Reading a nanobody interface on the toxin RelE

A lone histidine, set in a helix among hydrophobic neighbours, marks the site studied here on the addiction module toxin RelE from Bacteria candidate phyla. The site also takes in a strand and a helical stretch bearing acidic side chains, and the binder is a nanobody. The structures are all models, so every effect on binding should be read as predicted rather than measured.

Target sequence: MPLDSSYSIVVDKKFHKYIEKNLPQQLKKVFDRKLGYLSENPSHPSLNTNPYNVSNKTLKYLGVDAVYEFYINRGFRCIFYVIRAKKQIILAFVGNHEDVKRRFG

Starting nanobody: EVQLVESGGGLVRAGGSLRLSCAASLRTSSDDWYYVGWFRQDPGKEREFVAAIWWDVSGTSYPDSVKGRFTISKDNARNAVYLQMNNLKPEDTAVYYCAVARVGTRRAEEYDYWGQGTQVTVSS

Numbering runs sequentially along each chain, with no antibody scheme applied. In the starting model, the binder's Trp33 lies against the target's Val11, Phe15, His16 and Ile19, while its Trp54 sits between the strand and the target's Leu35 and Ser39. The nanobody's CDR3 loop meets the strand, and its framework Lys67 forms a salt bridge with the target's Glu40. Each mutant carries one mutation in the nanobody and is compared with the working design, the best one found up to that point.

1. Q: What happens with alanine in place of Ser58, in CDR2? A: The mutant is level with the working design in silico and is not kept. Serine only grazes the target's Asp32, whereas alanine rests against it. Trading the hydroxyl for that closer fit appears to make little difference.

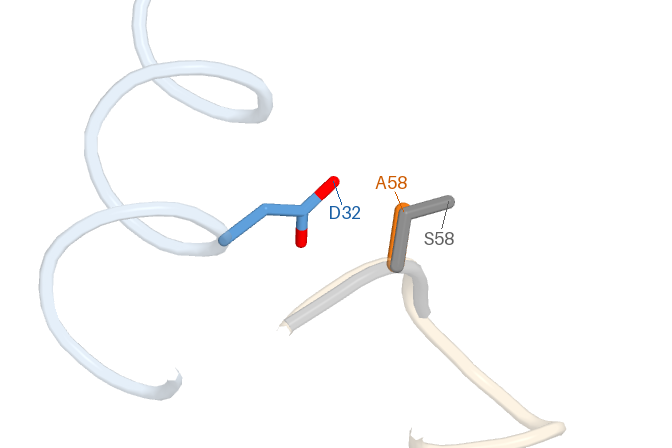
Alanine in place of Ser58 near the target's Asp32, with the old side chain gray, the new one orange and target residues blue. Only one of the repeated predictions is pictured each time, with dashes for its possible hydrogen bonds; the text counts only contacts that most of the models share.

2. Q: How does asparagine in place of Asp31, in CDR1, fare? A: It outperforms in silico and becomes the working design. Aspartate brushes the target's Lys13 and His16, while the similarly shaped but neutral asparagine brushes only Lys13. Elsewhere, the binder's Ser58 gains a backbone hydrogen bond to the target's Asp32. The benefit may be indirect, since the contacts at position 31 do not explain it.

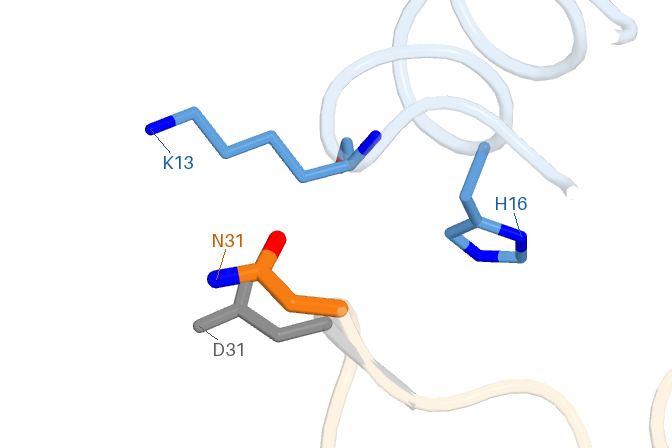
Asparagine in place of Asp31, with the target's Lys13 and His16.

3. Q: What about alanine in place of Val103, in CDR3? A: The two designs tie in silico, so valine stays. Valine leans on the target's Ser8 and Val10, and the smaller alanine just reaches Ile9 and Val10. Full packing against the strand seems dispensable here.

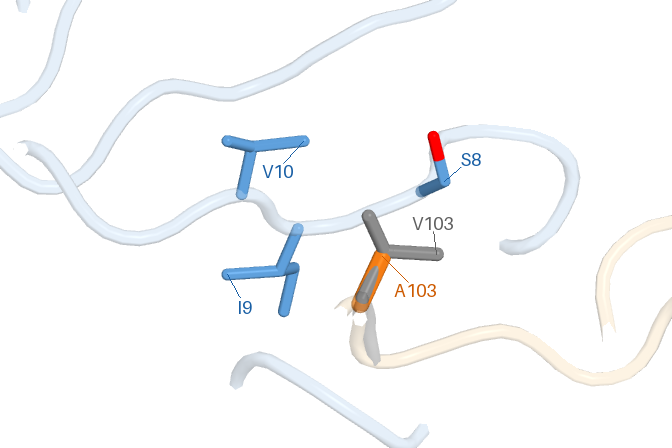
Alanine in place of Val103, beside the target's Ser8, Ile9 and Val10.

4. Q: What follows from isoleucine in place of Val36, in CDR1? A: Performance in silico is essentially unchanged, and the mutation is set aside. Neither residue keeps steady contact with the target, so the extra carbon probably has nothing to offer the interface.

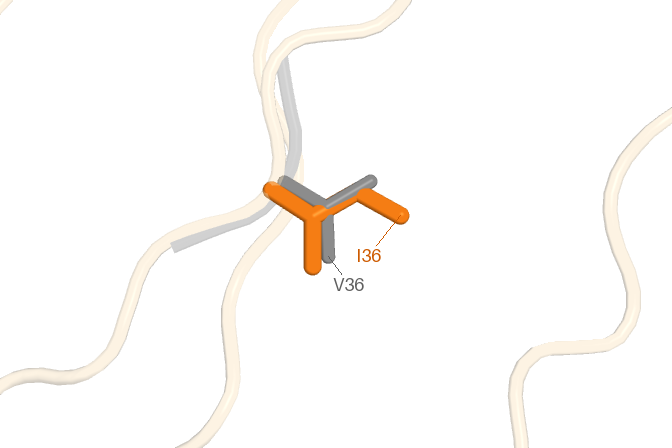
Isoleucine in place of Val36, with no target residue near enough to draw.

5. Q: How does the design respond to asparagine in place of Trp33, in CDR1? A: It underperforms in silico by a wide margin, and tryptophan is retained. The indole ring covers the target's Val11, Phe15, His16 and Ile19; with asparagine, no reliable binding pose emerges. A short polar side chain is presumably a poor cover for this largely hydrophobic patch.

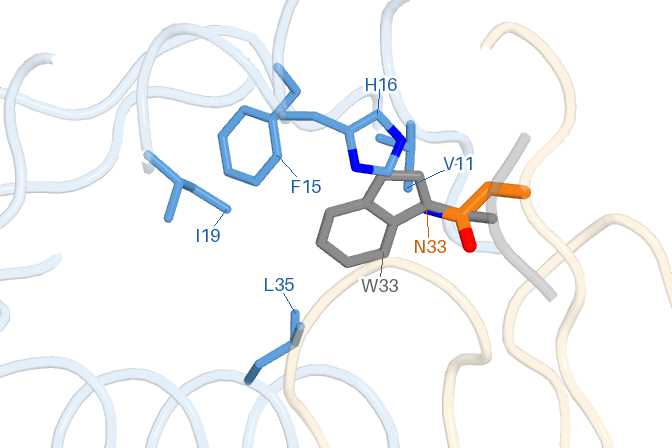
Asparagine in place of Trp33, facing the target's Val11, Phe15, His16 and Ile19.

6. Q: And phenylalanine in place of Trp33? A: This mutant underperforms heavily in silico and is dropped. The smaller ring still meets the target's Val11 and His16 and picks up Lys13, but leaves Phe15 and Ile19. The binder also loses the contacts of Val57 and Ser58 with the target's Asp32, and of Ser61 with its Glu40, while binder Asp64 comes near that like-charged glutamate. An aromatic ring alone is apparently not enough to hold the arrangement.

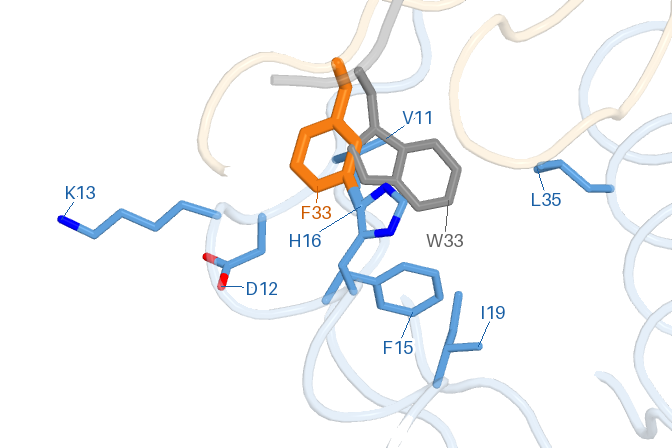
Phenylalanine in place of Trp33, among the target's Val11, Lys13, Phe15, His16 and Ile19.

7. Q: What does arginine in place of Tyr35, in CDR1, do? A: The mutant badly underperforms in silico, so tyrosine stays. Tyrosine makes only glancing contact with the target's Ser39, yet with arginine the complex cannot be modelled with confidence. So light a contact hardly explains the loss; the ring may support the surrounding binder loops in a way a flexible, charged chain cannot.

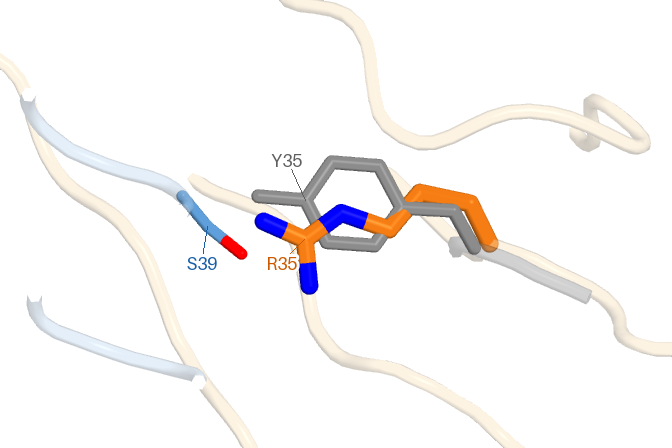
Arginine in place of Tyr35, near the target's Ser39.

8. Q: What is the result of leucine in place of Trp54, in CDR2? A: The mutant underperforms sharply in silico and is discarded. Tryptophan nestles against the target's Ile9, Val11 and Leu35 and hydrogen-bonds to Ser39, whereas the leucine version has no dependable pose. Leucine is hydrophobic too, but it lacks both the broad ring and the NH donor, and either could matter.

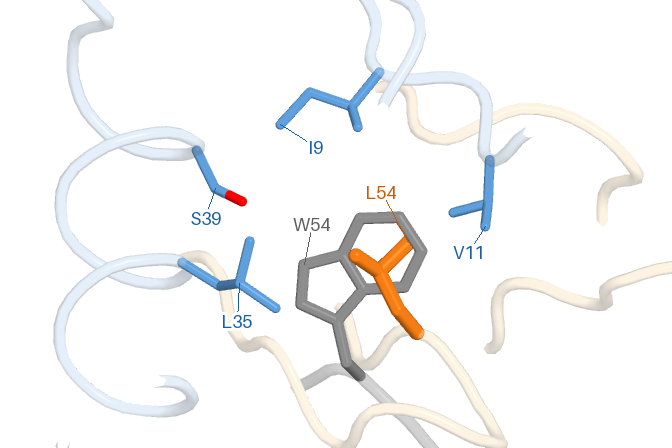
Leucine in place of Trp54, with the target's Ile9, Val11, Leu35 and Ser39.

9. Q: How does leucine in place of Tyr35 compare? A: It underperforms in silico, and the working design stands. Tyrosine's faint contact with the target's Ser39 disappears. In CDR2, Val57 also comes away from the target's Asp32, and Ser61 from its Ser39 and Glu40. This fits a supporting role for tyrosine, one that leucine may fill better than arginine but still incompletely.

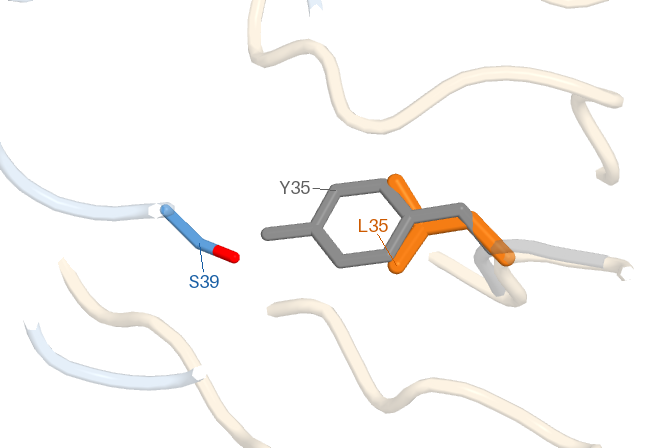
Leucine in place of Tyr35, near the target's Ser39.

10. Q: What comes of leucine in place of Trp33? A: In silico, it underperforms severely and is not adopted. Tryptophan's seat on the target's Val11, Phe15, His16 and Ile19 gives way to an uncertain pose. Taken with asparagine and phenylalanine, leucine suggests that this patch calls for the size and shape of the indole, beyond mere hydrophobicity.

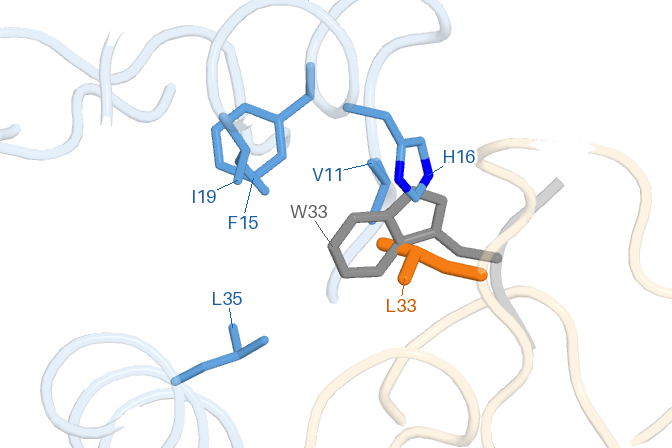
Leucine in place of Trp33, facing the target's Val11, Phe15, His16 and Ile19.

11. Q: What happens with alanine in place of Gly59, in CDR2? A: The mutant outperforms in silico and takes over as the working design, with Asn31 carried along. Glycine skims the target's Asp32 and Gly36, while alanine settles against Asp32 and Leu35. The binder's Val57 and Ser58 give up their packing on Asp32. The added methyl group plausibly fills a small space against the helix, and it may also stiffen the loop.

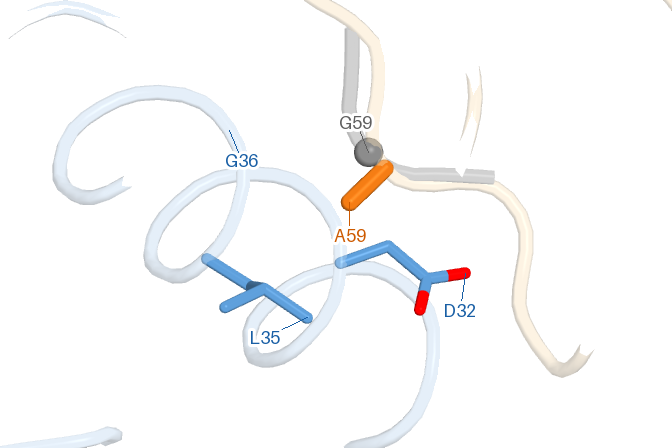
Alanine in place of Gly59, beside the target's Asp32, Leu35 and Gly36.

12. Q: How does histidine in place of Arg106, in CDR3, fare? A: It outperforms in silico and joins Asn31 and Ala59 in the working design. Both side chains lie against the target's Glu40, and arginine has no salt bridge there to lose. The gains appear elsewhere: the binder's Tyr35 now rests on the target's Ser39, and its Ser61 hydrogen-bonds to the backbone of the target's Gly36 and Glu40. A shorter residue may let the nanobody sit more snugly on the helix.

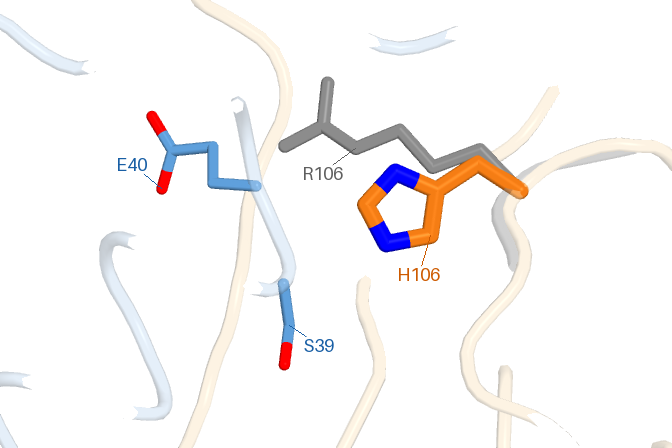
Histidine in place of Arg106, with the target's Ser39 and Glu40.

13. Q: What about tyrosine in place of Gly104, in CDR3? A: The mutant underperforms greatly in silico, and glycine remains. Glycine forms a backbone-to-backbone hydrogen bond with the target's Ile9, but with tyrosine no convincing pose is found. Such a bond needs the main chains to come close, which a bulky ring would likely prevent.

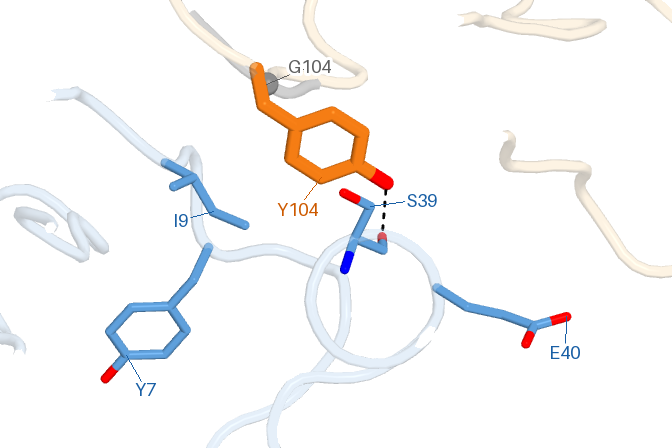
Tyrosine in place of Gly104, near the target's Tyr7, Ile9, Ser39 and Glu40.

14. Q: What does glycine in place of His106 do? A: It underperforms by a long way in silico, so histidine is kept. Histidine rests on the target's Glu40, while the glycine mutant cannot be placed on the target with confidence. Glycine both removes the side chain and frees the backbone, and this mutant alone cannot separate those effects.

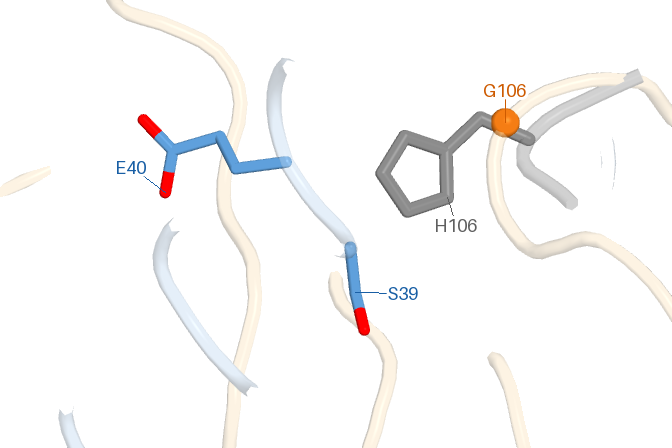
Glycine in place of His106, laid onto the earlier design's pose, with the target's Ser39 and Glu40.

15. Q: And serine in place of His106? A: The mutant comes out about even in silico, leaving the working design as it is. Serine has no steady contact with the target, so histidine's packing on the target's Glu40 looks optional. The trouble with glycine is therefore more likely a loosened loop, and the advantage over arginine may come from shedding its length or charge.

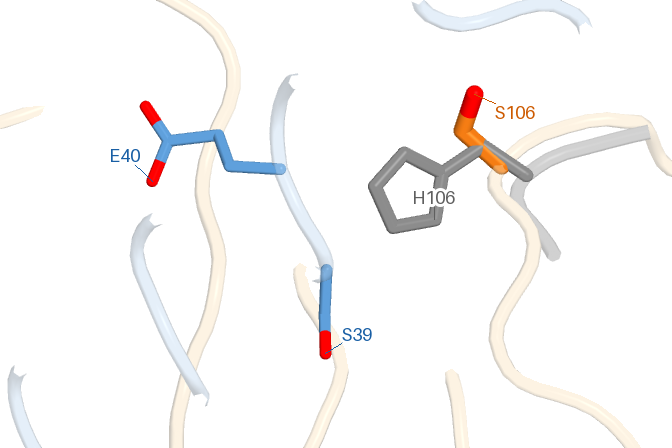
Serine in place of His106, near the target's Ser39 and Glu40.

16. Q: What follows from glycine in place of Val103? A: The mutant underperforms in silico and is passed over. Valine presses on the target's Val10, whereas glycine only brushes Ile9. Also lost are the packing of binder Tyr35 on the target's Ser39 and the hydrogen bonds from binder Ser61 to the Glu40 backbone and from binder Glu110 to the target's Ser8. Since alanine is tolerated in an earlier design, even a small side chain may be enough to steady CDR3.

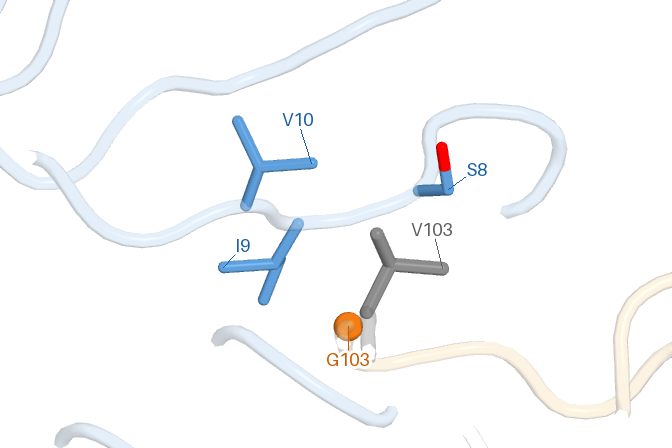
Glycine in place of Val103, beside the target's Ser8, Ile9 and Val10.

17. Q: How does leucine in place of Ser58 compare? A: It underperforms in silico, and serine stays. The backbone hydrogen bond to the target's Asp32 survives, and leucine adds packing on that residue, so lost contacts do not explain the result. With alanine making no difference earlier, a larger hydrophobic group may simply be a poor neighbour for the charged aspartate.

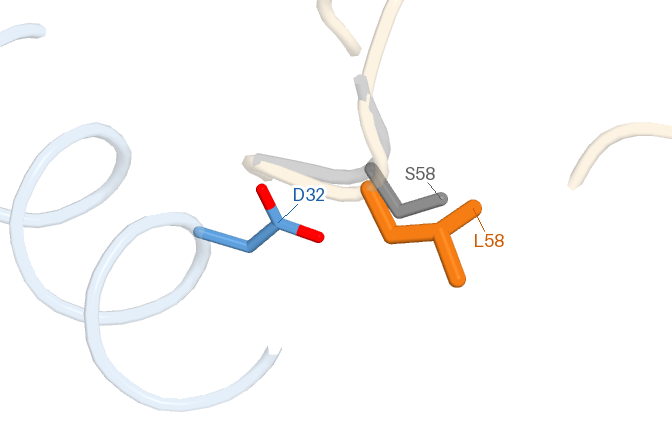
Leucine in place of Ser58, near the target's Asp32.

18. Q: What is the result of asparagine in place of Gly104? A: In silico, the mutant underperforms drastically and is not carried forward. Glycine's main-chain bond to the target's Ile9 gives way to a complex with no trustworthy pose. Asparagine is much smaller than tyrosine yet also fails, suggesting that there is little room for a side chain or that the loop needs a conformation best suited to glycine.

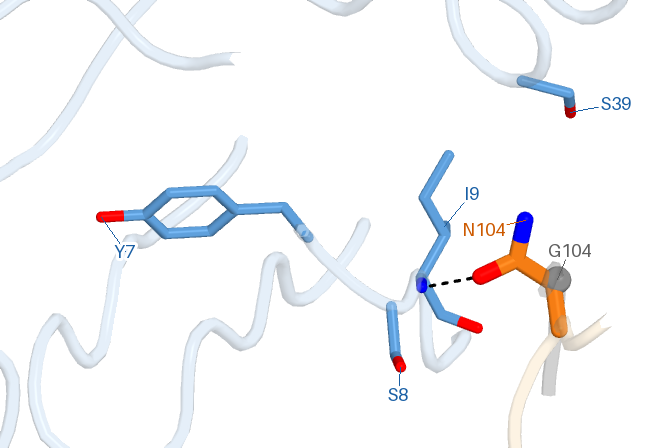
Asparagine in place of Gly104, near the target's Tyr7, Ser8, Ile9 and Ser39.

The best design overall is that of mutant 12, with asparagine in place of Asp31, alanine in place of Gly59 and histidine in place of Arg106. It far outperforms the starting nanobody in silico, and its interface is predicted with confidence.

Final nanobody: EVQLVESGGGLVRAGGSLRLSCAASLRTSSNDWYYVGWFRQDPGKEREFVAAIWWDVSATSYPDSVKGRFTISKDNARNAVYLQMNNLKPEDTAVYYCAVARVGTHRAEEYDYWGQGTQVTVSS

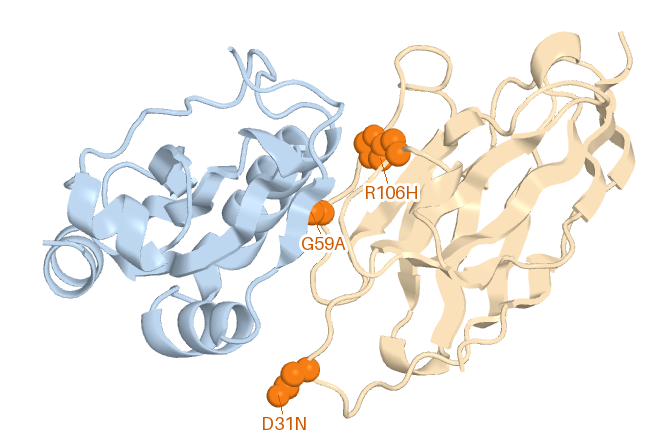
The whole final complex, with the target pale blue, the binder pale orange and side chains that differ from the start as orange spheres.

What does this target want from a binder? The predictions favor a tryptophan at binder position 33, covering the target's Val11, Phe15 and Ile19, and another at 54, packed on its Ile9, Val11 and Leu35 and hydrogen-bonded to Ser39. They favor glycine at 104, where the main chain pairs with the target's Ile9, and tyrosine at 35, against its Ser39.

Along the helix, the models prefer small binder residues: serine or alanine at 58 and alanine at 59, by the target's Asp32 and Leu35. Binder Ser61 and Lys67 engage the target's Glu40, and binder Glu110 its Ser8, though no mutant tests them. At the margins, the predictions favor asparagine over aspartate at 31, valine or alanine at 103, and histidine or serine at 106. They argue against shrinking either tryptophan, putting arginine or leucine at 35, adding bulk at 58 or 104, and introducing glycine at 103 or 106.